User: What surface does this antibody Fv cover on its target, a Pseudomonadota HMA domain-containing protein?

Target sequence: MITFHVNDMTCGHCAGLINKALKAIDDESKVTVDLERRLVSVVSTQSTIEDIRDAIAEAGYTPTSVEL

Starting design: VH: EVQLVESGAEVKKPGASVKVSCKASGYTFINFRIHWVRQAPGQRLEWMGWIKGRSGRTKYSQKFQDRVTITRDTSASTAYMELSSLRSEDTAIYYCARTPGALPIDGEDHLILSLAYWGQGTLVTVSS VL: QSALTQPASVSGSPGQSITISCTGTSSDIGKYDEVSWFQQHPGKAPKLMLYDVSNRLSGVSSRFSGSKSGNTASLTISGLQAEDEADYYCSSRSKYLPFVFGGGTKLTVL

In silico complex, binder last:
Amino acid sequence: MITFHVNDMTCGHCAGLINKALKAIDDESKVTVDLERRLVSVVSTQSTIEDIRDAIAEAGYTPTSVEL
Amino acid sequence: EVQLVESGAEVKKPGASVKVSCKASGYTFINFRIHWVRQAPGQRLEWMGWIKGRSGRTKYSQKFQDRVTITRDTSASTAYMELSSLRSEDTAIYYCARTPGALPIDGEDHLILSLAYWGQGTLVTVSS
Amino acid sequence: QSALTQPASVSGSPGQSITISCTGTSSDIGKYDEVSWFQQHPGKAPKLMLYDVSNRLSGVSSRFSGSKSGNTASLTISGLQAEDEADYYCSSRSKYLPFVFGGGTKLTVL
């Protein structure tokens, strides 16, 4: 499980865009977006940490820190 | 304004290689992938591969993976596509392209994962 | 490699509506909503008109609309105009490729 802080995701629409971006790189990934804690957690067998970070960045957000 | 400017037309003999450049401007180059797509005269578009600006990691279409090499130079904001062992059927226009990602449309953010930005195309002619 | 199937040509008169089909499989159009339509005039790069089945890019006329059902996506152009005469390509995401393209459809305005 890979987790990023995304401090600039402040609205409900944000969760949808981030989910769409992560499903675009791996449609079988399990994505959890916690808007109150500003965390995005991803379980994927096909995506690297870099792939996930880049997808969140492409959606217009700023991912920081990586947790196991 | 996002722009992708490709190198000029090329004439090659069978068995040679060609390297097309794509200079990007108007955005932070390392934040996006550059895709390469070709179109033979009167034929469909074919996706060839992409390169990530930050890492230089690539993905290739199975059709081209033995002959294509995509690279980039981050200091020049430029991607390159090299196709080796050229044949007459490789005569085509070669495009670089980019997805917009997040864009505001009518005051709302949209995620656009299709190829909205295109280079002008580079004609490569392979003839004896 | 898989390709999406489009009719080779369609035609219509000014002011009429036409529809271009794009048929894939349960592994592309049938599974993913990342379906796009491109317009290409002679000597020009493709222009993205629609993304995600039905969403128009800014500046694209509302005469262009898209839909899908099962494994088939459709582009409809209403109020046909002379400048709509072009080649049209669909694309879809698949499991293995970000873009699988259709064979293209030549639209003639008579």

Model: It covers two helices and their neighboring loops. One helix presents K20, A21 and A24, followed by a loop bearing D27. The other presents the acidic D51, D54 and E58, then A59. Those are target residues; I mark the antibody's as HC (heavy chain) or LC (light chain), numbered sequentially along each chain.

HC CDR-H1 and CDR-H2 form salt bridges with the acidic helix, CDR-H3 touches both helices, and the LC reaches K20, K23, A24 and D27. All structures and binding effects here come from computation, not from laboratory measurement.

User: What does D to E at position 109 of the HC do?

Model: Predicted binding is essentially unchanged. HC D109, in CDR-H3, only grazes target H13 and L17. The longer glutamate keeps the charge, and a backbone hydrogen bond to H13 appears. Elsewhere HC F32 settles against E58 and HC R54 against R53, with no net benefit. The starting sequence remains the working design.

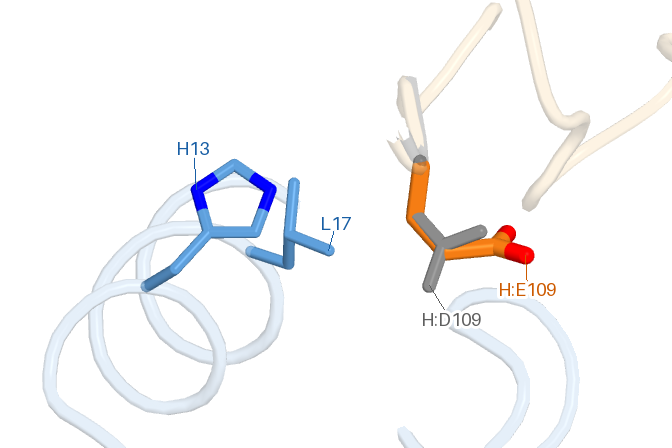
HC D to E at position 109, with the old side chain gray, the new one orange, and target H13 and L17 blue. The close-ups each come from a single predicted structure, whose polar contacts are dashed; the text follows the consensus of the predictions, so the two can differ.

User: And R to T at position 93 of the LC?

Model: This mutant is a poorer predicted binder. LC R93, in CDR-L3, lies against target A24 and hydrogen bonds to the backbone of K23 and A24. Threonine makes no lasting contact, probably because it is too short to reach the end of that helix. HC T99 and HC A102 also lose their hydrogen bonds to E58, so arginine stays.

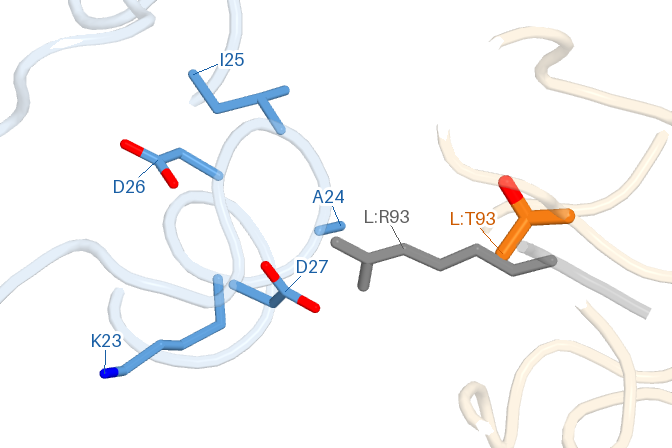
LC R to T at position 93, with target K23 through D27.

User: How about K to R at position 31 of the LC?

Model: It ranks about level with the working design. LC K31, in CDR-L1, forms a salt bridge with target D27, and arginine keeps this while also reaching E28. Either positive side chain seems to suit this acidic loop, and lysine is retained.

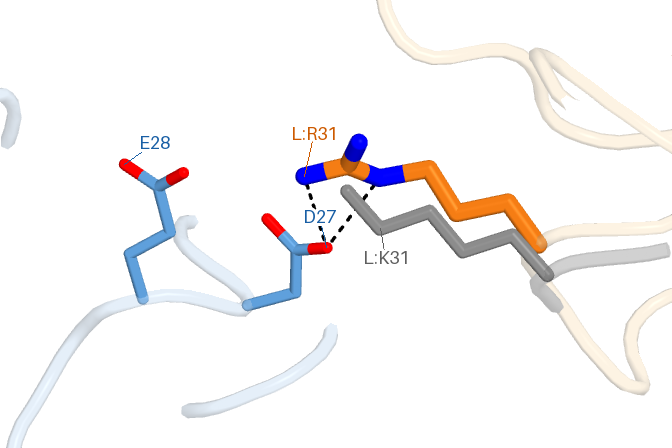
LC K to R at position 31, with target D27 and E28.

User: What happens with G to F at position 101 of the HC?

Model: The substitution is predicted to diminish binding. HC G101, in CDR-H3, brushes target E58, whereas phenylalanine finds no stable contact. HC P100 now rests on E58, but HC T99 and HC A102 lose their hydrogen bonds to it, and HC A102 leaves A59. The ring may distort a loop that relies on glycine's small size and flexibility.

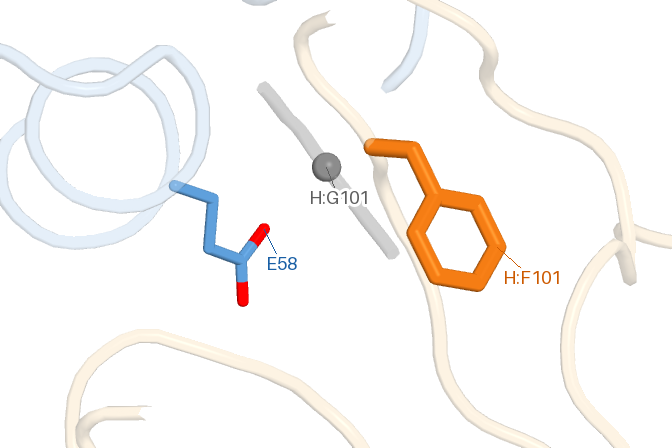
HC G to F at position 101, with target E58.

User: What about L to I at position 111 of the HC?

Model: That gives a predicted loss. HC L111, in CDR-H3, nestles against target K20, A21 and A59, spanning the helices, with a backbone hydrogen bond to K20. Isoleucine keeps that bond but trades A21 for L17, and the HC T99 and HC A102 bonds to E58 disappear. Since the two side chains are the same size, branching nearer the backbone presumably fits less well.

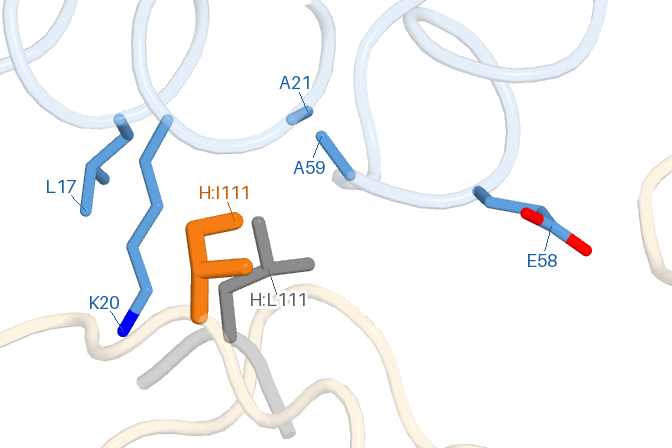
HC L to I at position 111, with target L17, K20, A21, E58 and A59.

User: And L to Y at position 111 of the HC?

Model: This mutant ranks far lower. Tyrosine preserves leucine's contacts and adds a hydrogen bond to target E58, while HC T99 loses its own bond there and HC L113 presses on A24. The contacts alone do not explain so large a drop, though a bulky ring with a polar tip may sit badly in this shallow, largely nonpolar spot.

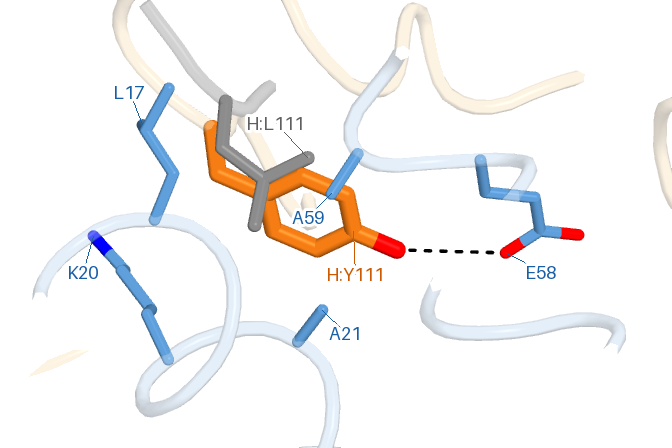
HC L to Y at position 111, with target L17, K20, A21, E58 and A59.

User: What does L to F at position 111 of the HC give?

Model: A predicted loss, though smaller than with tyrosine. Phenylalanine covers target K20, A21, A59 and now E58, but the backbone hydrogen bond to K20 is gone, as is the HC T99 bond to E58. All three replacements suggest that shape matters here beyond hydrophobicity. The working design keeps leucine.

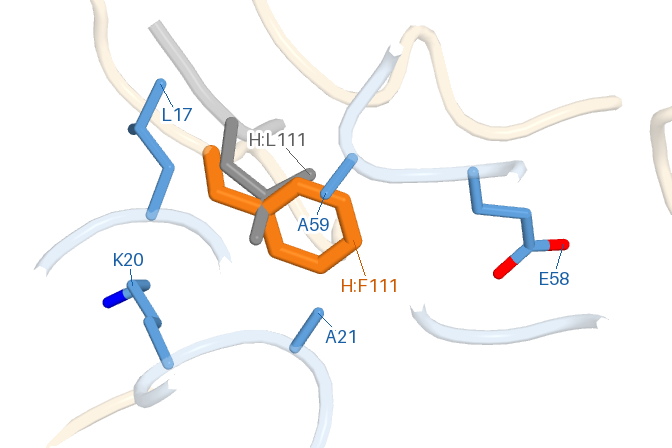
HC L to F at position 111, with target L17, K20, A21, E58 and A59.

User: How does Y to F at position 32 of the LC fare?

Model: There is no clear predicted change. LC Y32, in CDR-L1, leans on target D27 and hydrogen bonds to it; phenylalanine keeps only the packing. Meanwhile HC K52 gains a salt bridge with E50, and the HC contacts around E58 rearrange. The hydroxyl looks dispensable, but the substitution is not adopted.

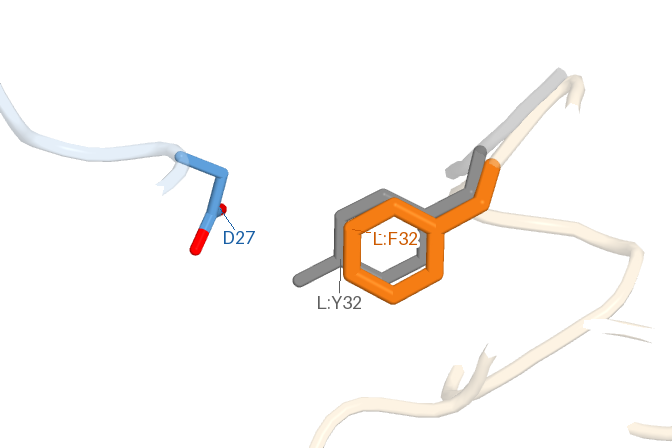
LC Y to F at position 32, with target D27.

User: What about L to Y at position 113 of the HC?

Model: It is a much poorer predicted binder. HC L113, in CDR-H3, makes only glancing contact with target A24 and E58. With tyrosine, the complex has no reliable predicted arrangement, so there are no new contacts to interpret.

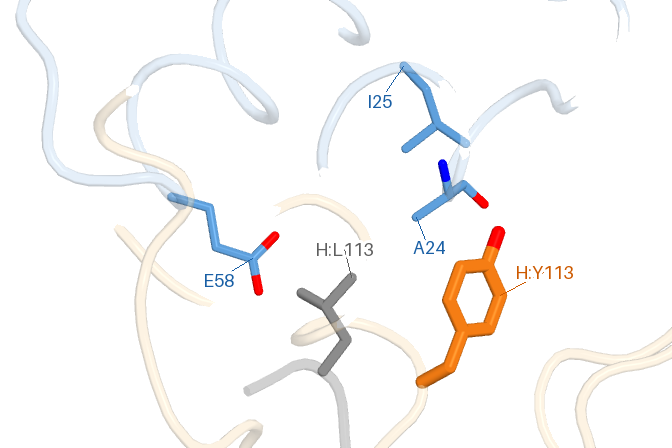
HC L to Y at position 113, laid onto the earlier design's pose, with target A24, I25 and E58.

User: And L to F at position 113 of the HC?

Model: The predicted loss is again large. Where leucine skims target A24 and E58, phenylalanine leaves the antibody's placement uncertain. Tyrosine's hydroxyl is therefore unlikely to be the whole problem, and there may be no room for a ring.

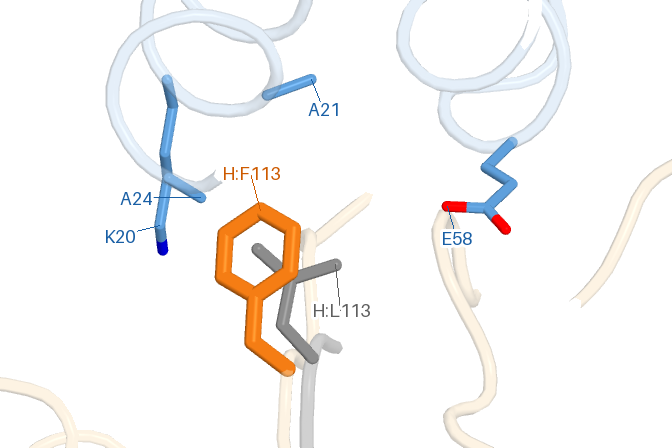
HC L to F at position 113, with target K20, A21, A24 and E58.

User: What does L to N at position 113 of the HC do?

Model: It is predicted to diminish binding sharply. Asparagine only grazes target A24, and HC T99 loses its bond to E58 as HC F32 moves against that residue. These modest changes hardly account for the drop. Since both rings and a smaller polar group fare badly, leucine may support the loop's shape through its particular size and nonpolar character. It stays.

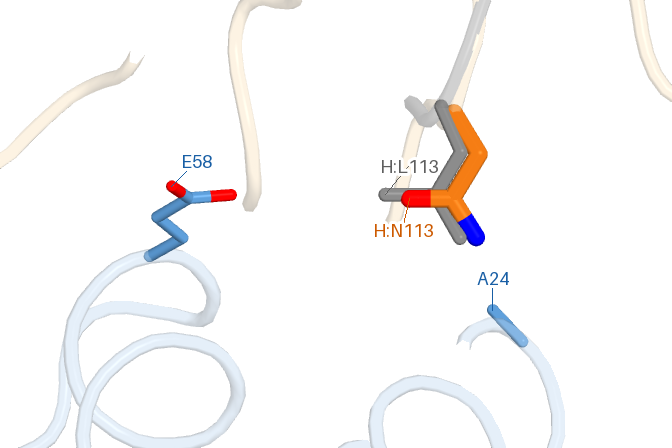
HC L to N at position 113, with target A24 and E58.

User: How about K to R at position 52 of the HC?

Model: This substitution is predicted to boost binding, and the mutant becomes the working design. HC K52, in CDR-H2, forms salt bridges with target D51 and D54. Arginine keeps the D51 bridge and packs against both aspartates, so its broad, charged end plausibly fits this acidic surface better.

At E58, HC F32 and HC R33 gain packing and HC R33 adds a backbone hydrogen bond, while the HC T99 and HC A102 bonds vanish. Similar shifts occur in neutral and poorer mutants, so they are unlikely to explain the gain alone.

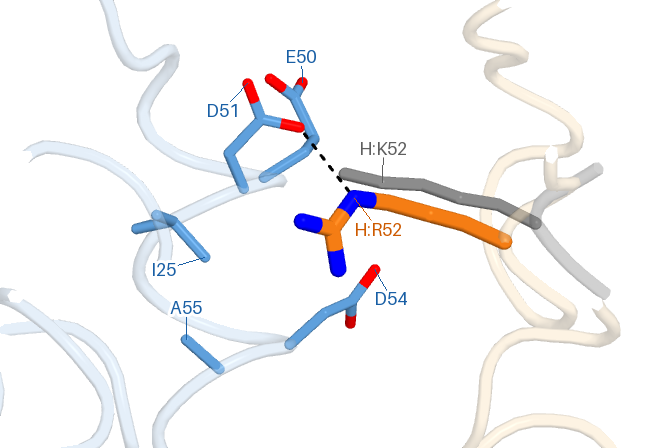
HC K to R at position 52, with target I25, E50, D51, D54 and A55.

User: And R to I at position 52 of the HC?

Model: It ranks lower than the working design. Isoleucine still touches target D54 but loses both the packing and the salt bridge with D51. HC R57 picks up a bridge to D54 and HC T99 regains E58, while HC F32 leaves E58 and HC L113 leaves K20. The position appears to favor reach combined with positive charge, and arginine remains.

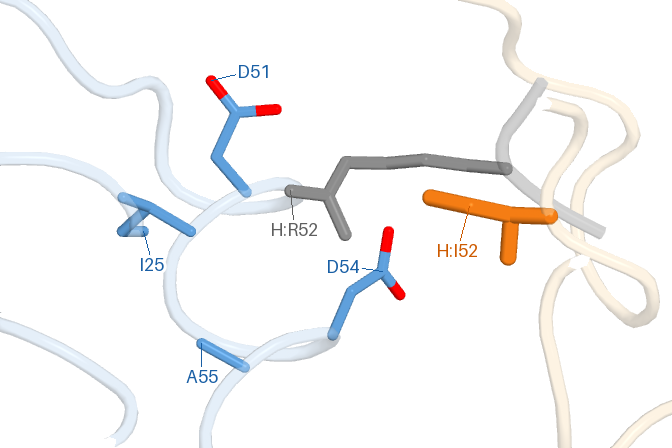
HC R to I at position 52, with target I25, D51, D54 and A55.

User: What happens with R to P at position 57 of the HC?

Model: Predicted binding holds about steady. HC R57, in CDR-H2, lies against target D51 in a salt bridge, while proline has no consistent contact. The bridge may be redundant because HC R52 also pairs with D51. The working design is unchanged.

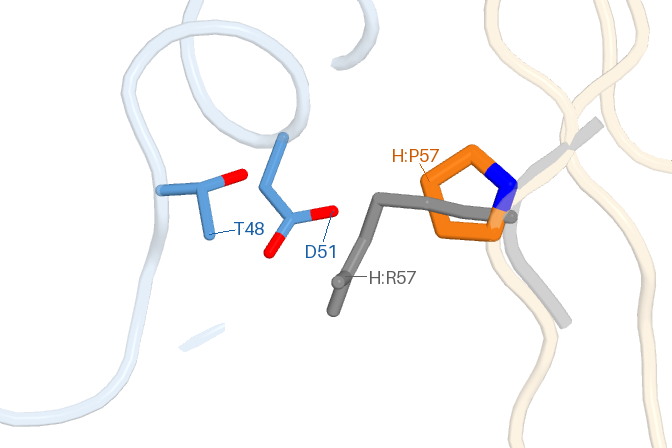
HC R to P at position 57, with target T48 and D51.

User: What about A to R at position 102 of the HC?

Model: The result is a predicted gain, and this mutant takes over as the working design. By now HC A102, in CDR-H3, has only faint contact with target E58 and A59. Arginine stretches across L17, G60 and Y61 and hydrogen bonds to the backbone of A59 and G60, although HC R52 loses its packing on D51. Exposed carbonyls at a helix's end are good partners for arginine, which may explain the gain together with the added packing.

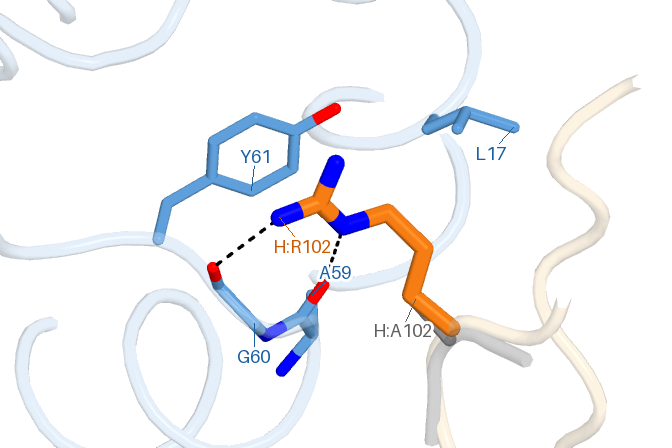
HC A to R at position 102, with target L17, A59, G60 and Y61.

User: How does R to K at position 93 of the LC compare?

Model: It ranks about the same. Lysine keeps the packing and backbone hydrogen bond at target A24, dropping only the bond to K23. Given the loss with threonine, a long, positive side chain reaching A24 seems to be what counts. Arginine is kept.

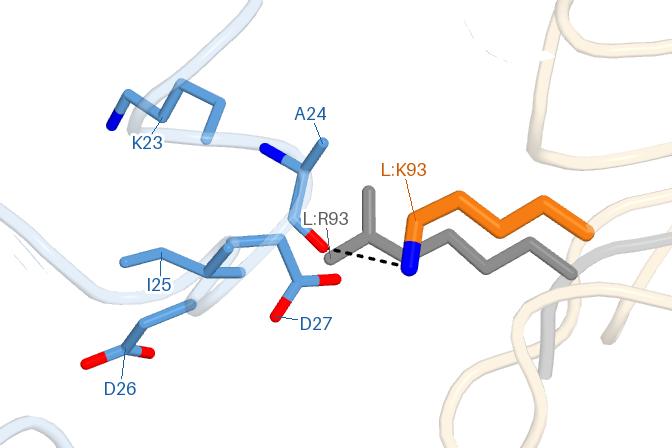
LC R to K at position 93, with target K23 through D27.

User: And D to G at position 109 of the HC?

Model: This is a poorer predicted binder, so aspartate stays. In place of light contact with target H13 and L17, glycine makes a backbone hydrogen bond to H13. The neutral glutamate mutant has that bond too, so contacts do not explain the loss. Glycine might loosen the loop or remove a useful charge.

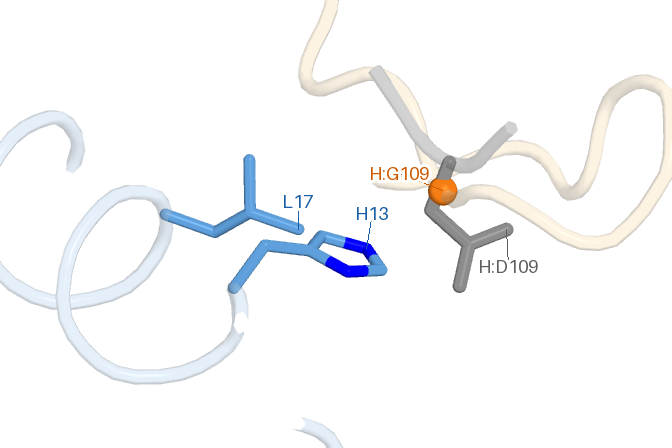
HC D to G at position 109, with target H13 and L17.

User: Which design comes out best overall?

Model: The one carrying two HC substitutions, K to R at position 52 and A to R at position 102. It is a far better predicted binder than the start, with a confidently modelled interface.

Final design: VH: EVQLVESGAEVKKPGASVKVSCKASGYTFINFRIHWVRQAPGQRLEWMGWIRGRSGRTKYSQKFQDRVTITRDTSASTAYMELSSLRSEDTAIYYCARTPGRLPIDGEDHLILSLAYWGQGTLVTVSS VL: QSALTQPASVSGSPGQSITISCTGTSSDIGKYDEVSWFQQHPGKAPKLMLYDVSNRLSGVSSRFSGSKSGNTASLTISGLQAEDEADYYCSSRSKYLPFVFGGGTKLTVL

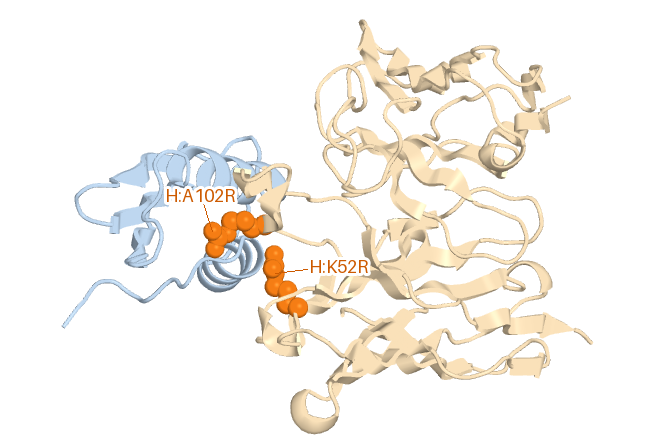
The whole final complex, with the target pale blue, the binder pale orange, and side chains that differ from the start as orange spheres.

User: So what does this target want from a binder?

Model: The predictions favor long, positive side chains around a closely fitted nonpolar center. Arginine suits HC position 52, facing target D51 and D54, and HC position 102, reaching the backbone of A59 and G60. Either arginine or lysine serves at LC position 93, against A24, and LC position 31, against D27. HC R33 pairs with E58 and LC D52 with K20, though neither is varied here.

In the center, the predictions favor leucine at HC positions 111 and 113, with glycine at HC position 101 and an acidic residue at HC position 109. HC position 57 tolerates proline, and LC position 32 accepts phenylalanine.

They disfavor aromatic rings at HC positions 101, 111 and 113, isoleucine at 111, asparagine at 113, glycine at 109, and shorter uncharged residues at HC position 52 or LC position 93. An extra hydrogen bond or salt bridge does not by itself bring a predicted gain.